# Side-chain preferences of a nanobody against ribosomal protein bL17

The site on large ribosomal subunit protein bL17 from Francisella tularensis subsp. holarctica posed a mixed chemical problem. Hydrophobic strand residues lay among acidic and basic side chains, so a binder had to cover nonpolar surface while accommodating polar groups that lose water on contact. All structures and binding effects described here were predicted by computation, and none was measured.

Target sequence: MRHRKQGRKFGRTSSHRKAMFKNMSASLINHELIKTTLPKAKELRTIVEPLVTLAKREHKLRQELDTNSNEFKAQSVALRRQAFDFLRNKAAVTKLFEEFGARYAERAGGYTRILKCGYRFGDKAPMAFIELVDRPQVEEAADEE

Starting nanobody: QVQLQESGGGLVQPGGSLRLSCAASGFTFSYYHMYWVRQAPEKGLEWVSTITSDGSQKYYKDSVKGRFTVSRDNAKNTLYLQMNSLKPEDAAQYYCARAHSKYYDVIYRGQGTQVTVSS

Here is the predicted structure of the unmutated complex.
């Protein structure tokens, strides 16, 4: 149940695991594609897609508010700080807000894709690419038919 | 809409070389990471190589590293796979591919081009 061990051990998960996902998130944002294990790709999607949502919020504010207003400036700083608190990577935060906000403005969700790419030699770990998608949405619908 | 057309396959002796090409149309090629995949009769679809949309990063299946080189020309909307030191296990139908934006683990691909390696 969601309250039963709330907060247990997630904040105490290995610092190496936390650093790994921060680095992987920054790499995915900066390069828009990375290769990793399938379980890590699935976890990374749950991390990066909310970050894209923060960028979309700022993009919407730029369209609705005077960008010189105190209201815009306060909200923009808060959103970027929220992303930086996790990513700790200035280049990734800059790209997230300056490119992805506009890119995904009209997309409801599903900003990443995972493609399986076989197994790693040795331990046979299932491998995958995770990538940030580009628009267009119309092209996707046409392919179904 | 999305169209991918592979070419450059053929029959080659072990140790030989081929250069595959993939002409892309119906989408903005430079926005998409591209993939090479292959299918042999005894195997399902197998990933071979990946190149990022700007060409800055390239990835290879371990068994082809050092022998295959992926490249792209975004001005010509063309993806390439240079295959050197070909082995019998490389014989397959080769496809260029792009990720499907809607479905998990689904790709757009062309009709493919056959690579046959015979003794």
């Amino acid at each position: 149940m969601r309250h039963r061990k709330q907060g247990r051990k997630f904040g105490r998960t290995s610092s190496h695991r936390k650093a790994m996902f921060k680095n992987m998130s920054a790499s995915l944002i900066n390069h828009e594609l990375i290769k990793t294990t399938l379980p890590k790709a699935k976890e990374l999607r749950t991390i990066v897609e909310p970050l894209v949502t923060l960028a979309k919020r700022e993009h919407k504010l730029r369209q609705e508010l005077d960008t010189n207003s105190n209201e815009f400036k306060a909200q923009s700083v808060a959103l970027r700080r929220q992303a930086f608190d996790f990513l700790r990577n200035k280049a990734a935060v800059t790209k997230l807000f300056e490119e992805f906000g506009a890119r995904y403005a009209e997309r409801a969700g599903g900003y990443t894709r995972i493609l399986k790419c076989g197994y790693r030699f040795g331990d046979k770990a299932p491998m995958a690419f995770i990538e940030l998608v580009d628009r267009p949405q119309v092209e996707e619908a046409a392919d179904e038919e | 809409q999305v169209q991918l057309q592979e070419s450059g396959g053929g029959l080659v002796q072990p140790g030989g070389s081929l250069r595959l090409s993939c002409a892309a149309s119906g989408f903005t090629f430079s926005y998409y990471h591209m993939y090479w995949v292959r299918q042999a009769p005894e195997k399902g679809l197998e990933w071979v190589s990946t190149i990022t949309s700007d060409g800055s990063q390239k990835y290879y299946k371990d068994s082809v590293k050092g022998r295959f080189t992926v490249s792209r020309d975004n001005a010509k909307n063309t993806l390439y796979l240079q295959m050197n030191s070909l082995k019998p296990e490389d014989a397959a139908q080769y496809y260029c591919a792009r990720a499907h934006s809607k479905y998990y683990d689904v790709i757009y691909r062309g009709q493919g081009t056959q690579v046959t390696v015979s003794s």

Residues are numbered sequentially along each chain, without an antibody scheme. Each trial was compared with the parent, the best design up to that point.

## CDR3 and the edge of CDR2

Trial 1 introduced Y31N/A99G/H100D/Y104R, and predicted affinity was higher. Binder Tyr104 had rested against target Ile114 and Lys116; arginine instead formed a salt bridge with target Glu49 and a hydrogen bond to the target's Thr112 backbone, despite the like charge of target Arg45 nearby. Binder Asp100 gained a backbone hydrogen bond to target Arg113, and binder Asp105 paired with target Arg45. Binder Gly99 lost most of alanine's contact with target Leu115, while Asn31 stayed against target Asp134. Better charge pairing was a plausible explanation, although no mutation was isolated. All four were carried forward.

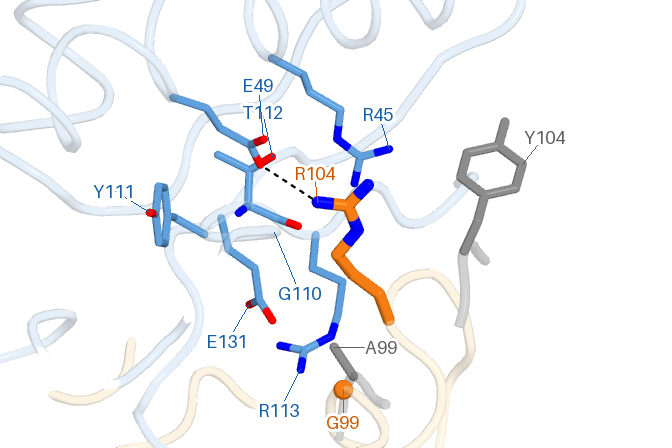
Y104R and A99G near target Arg45, Glu49, Thr112 and Arg113, with the old binder overlaid on the new pose (old side chains gray, new orange, target residues blue). In every panel, a dashed line is a polar contact in that particular model; only those that persist from model to model count as bonds in the text.

In trial 2, Q57I/D100S gave much lower predicted affinity. Binder Ile57 lay against target His31, which glutamine had only grazed, and Ser100 kept the backbone bond to target Arg113 while adding a hydrogen bond to target Asp143. However, the pose shifted, and binder Arg104 and Asp105 lost polar links to target Thr112, Arg45 and Ile114, which may have outweighed the gains.

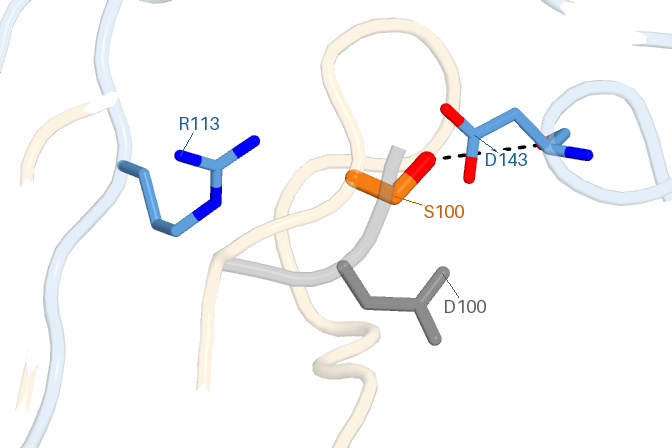
D100S with target Arg113 and Asp143.

Q57E/R104P/I107E, in trial 3, was predicted to be severely damaging. No reliable binding geometry emerged. Proline removed the charge that had paired with target Glu49, and binder Glu107 put a carboxylate where isoleucine had covered target Leu115; either could have contributed.

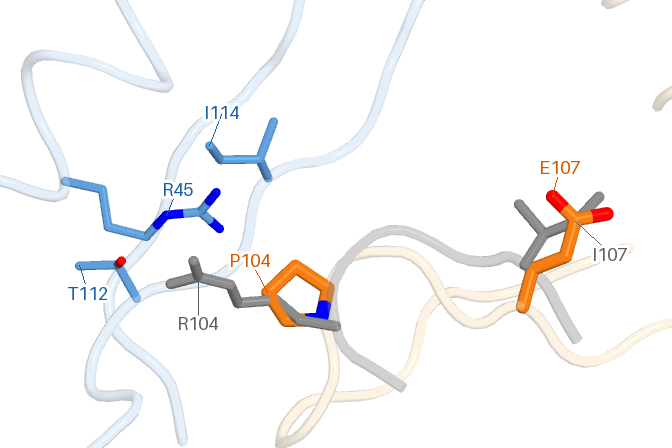
R104P and I107E, overlaid with the old binder, near target Arg45, Thr112 and Ile114.

Trial 4 combined Q57I/S101T, and predicted affinity fell sharply. In the parent, binder Gln57 and Ser101 only brushed target His31 and Arg113, respectively. The mutant could not be placed with confidence, and those marginal contacts did not explain the loss.

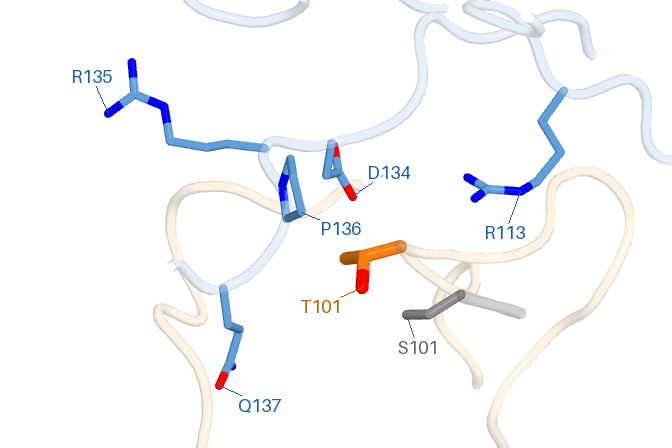
S101T with target Arg113, Asp134 and Arg135.

## The CDR1 aromatics and the CDR3 loop

With Y35F/Q57N/D100Q/S101W in trial 5, predicted affinity was far lower. Binder Tyr35 had contacted target Leu115 and Phe129 and hydrogen-bonded to target Glu131. Phenylalanine lacks the hydroxyl for that bond, but an uncertain pose and three accompanying mutations left the cause open.

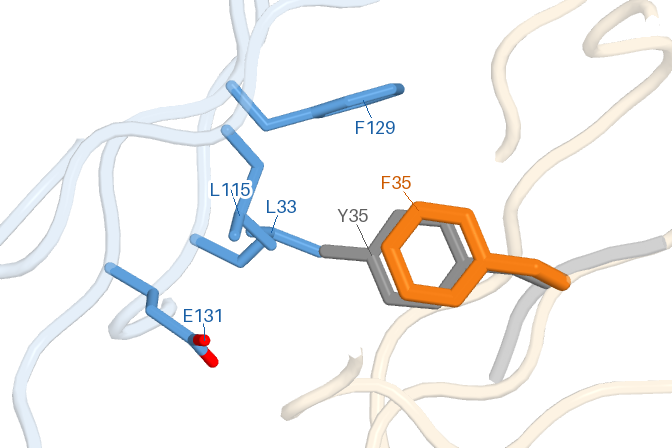
Y35F among target Leu33, Leu115, Phe129 and Glu131.

Trial 6, Y32D/Q57N/V106W, was predicted to be strongly damaging. The replaced residues had made only light contacts, and the new arrangement was unresolved. Binder Asp32 may have been repelled by target Asp134, or tryptophan may have been too bulky beside target Arg113 and Leu115.

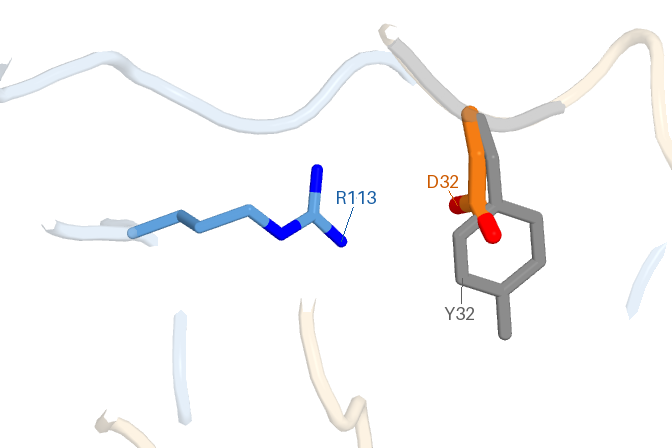
Y32D, overlaid with the old binder, with target Arg113.

G99D/D100Y/R104D/V106Q greatly lowered predicted affinity in trial 7. No dependable pose was obtained. Reversing the charge at binder position 104 would replace attraction to target Glu49 with repulsion, one possible cause among the four changes.

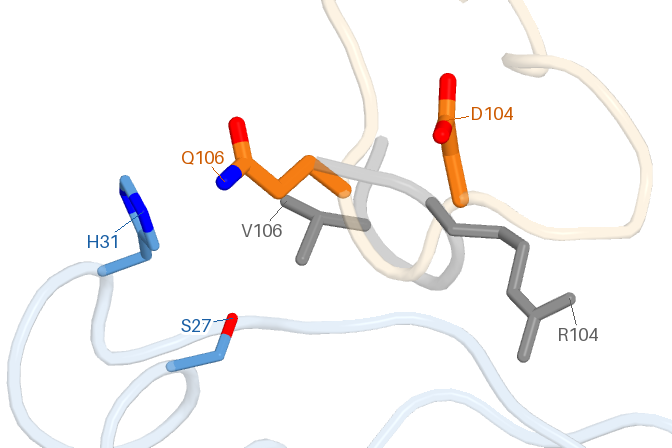
R104D and V106Q, overlaid with the old binder, with target Ser27 and His31.

Trial 8 tested G99H/D105N/V106E/I107E, for which predicted affinity was much lower. The modelled complex was unreliable. Neutral Asn105 could not preserve the binder's salt bridge to target Arg45, and binder Glu107 again removed a hydrophobic partner of target Leu115, so both were plausible contributors.

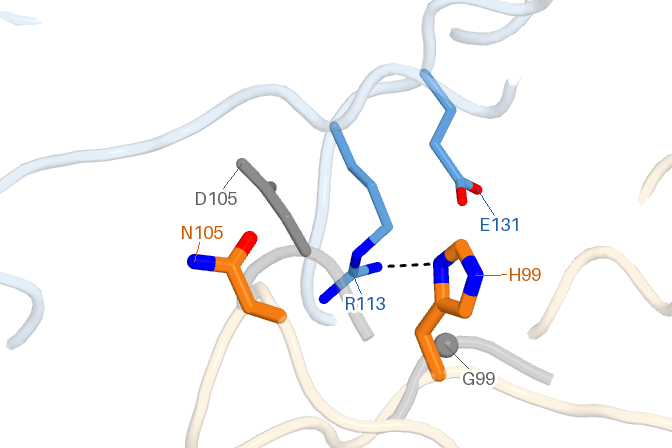
D105N and G99H, overlaid with the old binder, with target Arg113 and Glu131.

## The rim and the strand face

In trial 9, N31Y/S101T was predicted to be tolerated, with affinity about unchanged. Binder Tyr31 lay against target Arg135 and Gln137, whereas asparagine had touched target Asp134. Binder Thr101 exchanged serine's slight contact with target Arg113 for a hydrogen bond to target Asp143. These contacts brought no clear benefit, and the parent was retained.

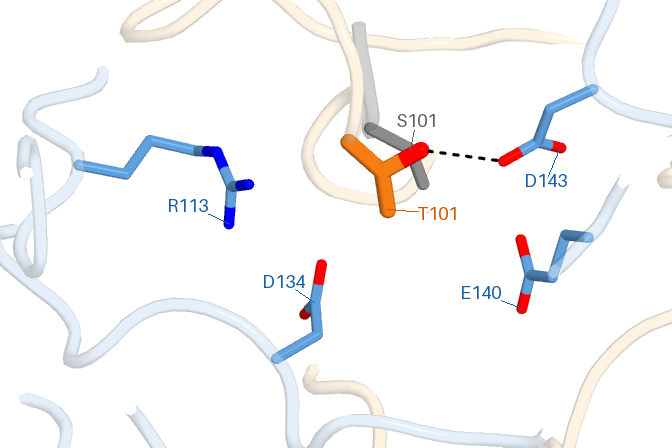
S101T with target Arg113, Asp134, Glu140 and Asp143.

H33Y/T52F, in trial 10, was predicted to be highly damaging. Binder Tyr33 reproduced histidine's contacts with target Glu32, Leu33 and Glu131, and Phe52 reached target His31 as well as Leu33. Elsewhere, binder Tyr35, Tyr59 and Arg104 lost contacts with target Phe129, Lys35 and Thr112, respectively. The larger side chains may have disturbed the fit of the wider interface.

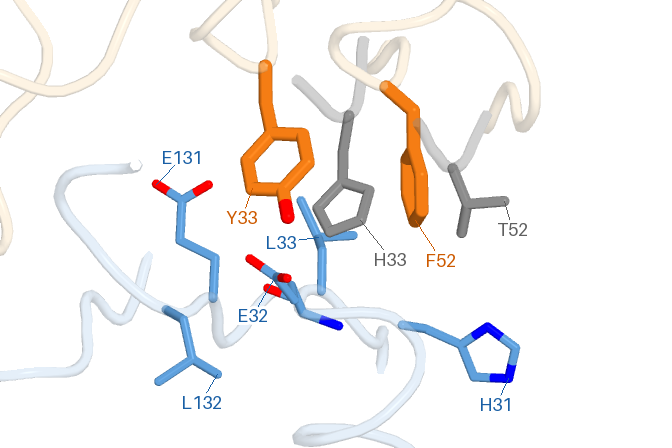
H33Y and T52F with target His31, Glu32, Leu33 and Glu131.

Trial 11 made N31S/R104P, and predicted affinity dropped steeply. Binder Ser31 gained hydrogen bonds to target Arg135 and Pro136. Binder Pro104 touched target Gly110 and Arg113 but lacked arginine's bonds to target Glu49 and Thr112. The pose shifted and binder Asp105 left target Ile114, suggesting that rim contacts could not compensate for a disrupted CDR3.

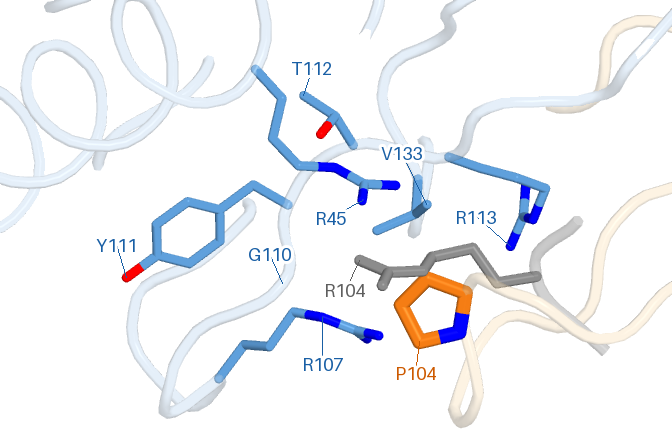
R104P with target Arg45, Gly110, Thr112 and Arg113.

For H33L/T50V/R104W/V106L in trial 12, predicted affinity was far below the parent's. The binder's placement was uncertain. Leucine could not replace the hydrogen bond from binder His33 to the target's Glu32 backbone, nor tryptophan the salt bridge to target Glu49, so lost polar pairing probably contributed.

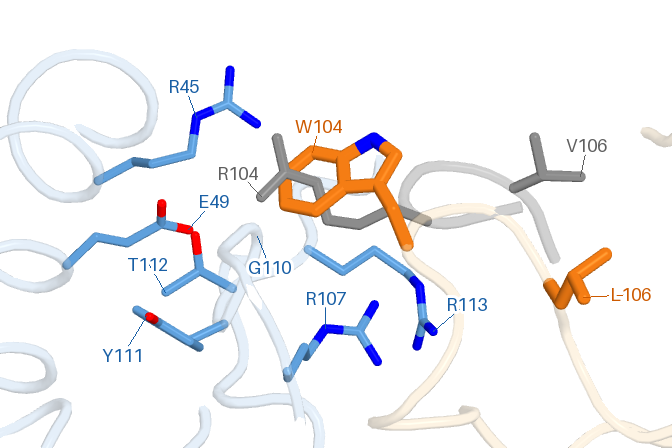
R104W and V106L with target Arg45, Glu49, Thr112 and Arg113.

## The periphery of the three loops

Trial 13 introduced S53Y/Y103E/V106E, which was predicted to be advantageous. Binder Ser53 had lacked a stable partner, whereas tyrosine reached target Arg135, a residue that can interact favorably with aromatic rings. Binder Gln57 also regained a hydrogen bond to target His31. Binder position 103 still made no lasting contact, and Glu106, like valine, only grazed target Arg113 and Leu115, so the contacts revealed no role for either glutamate. This design became the parent.

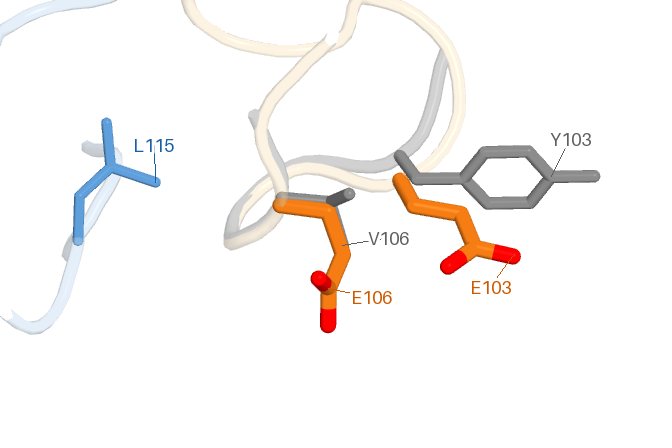
V106E and Y103E with target Leu115.

N31D/H33S/Y53Q/G99W, in trial 14, left predicted affinity much lower. No trustworthy pose was found. The mutations removed the binder rings lying against target Glu32, Leu33, Glu131 and Arg135 and added bulk near target Arg113, but their effects could not be separated.

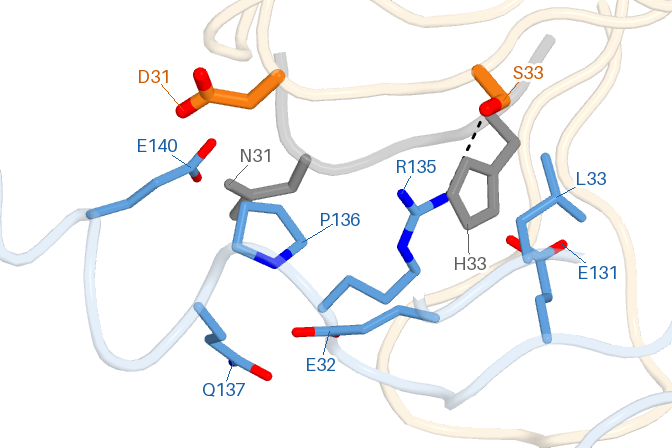
H33S and N31D with target Glu32, Leu33, Glu131 and Arg135.

In trial 15, N31Y/Q57I raised predicted affinity, and both mutations were kept. Binder Tyr31 and Ile57 stayed against target Arg135 and His31, respectively, without their predecessors' hydrogen bonds, and binder Arg104 gained contact with target Val133. Nonpolar contact may have sufficed at these edges. Because Q57I had appeared in two damaging combinations and N31Y in a neutral one, any benefit may have depended on the accompanying residues.

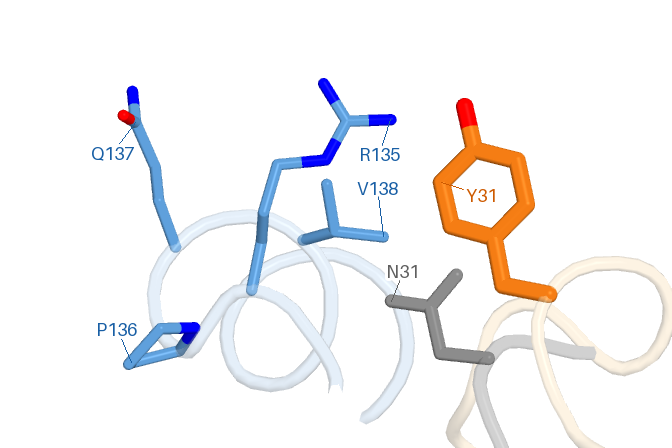
N31Y with target Arg135, Pro136, Gln137 and Val138.

## The assembled interface

Trial 15 gave the best design, with a confidently modelled interface and far higher predicted affinity than the starting nanobody. It carried S53Y/Q57I/A99G/H100D/Y103E/Y104R/V106E, position 31 having returned to tyrosine.

Final nanobody: QVQLQESGGGLVQPGGSLRLSCAASGFTFSYYHMYWVRQAPEKGLEWVSTITYDGSIKYYKDSVKGRFTVSRDNAKNTLYLQMNSLKPEDAAQYYCARGDSKERDEIYRGQGTQVTVSS

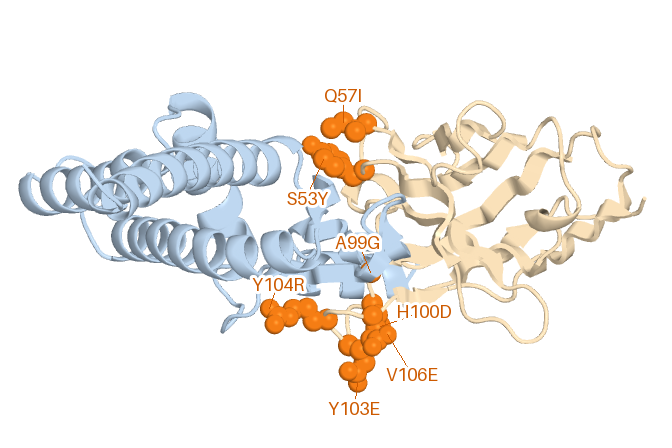
The final complex, with the target pale blue, the binder pale orange and side chains differing from the start as orange spheres.

The predictions favored aromatic and aliphatic cover over target Leu33, Leu115 and Phe129, supplied by binder Tyr35, Trp47, Tyr59 and Ile107, with compact threonines at 50 and 52. They also favored matched polar groups: binder His33 to the target's Glu32 backbone, the binder's Tyr35 hydroxyl to target Glu131, binder Arg104 to target Glu49, and binder Asp105 to target Arg45. At the binder's edges, the preferred combination had tyrosines at 31 and 53 and isoleucine at 57.

The predictions disfavored combinations that removed the binder's charges at 104 or 105, placed an acid at 107, replaced Asp100 or His33, or put large residues at 52 or 99. Extra hydrogen bonds to the target's C-terminal segment did not offset weakened contacts in the core.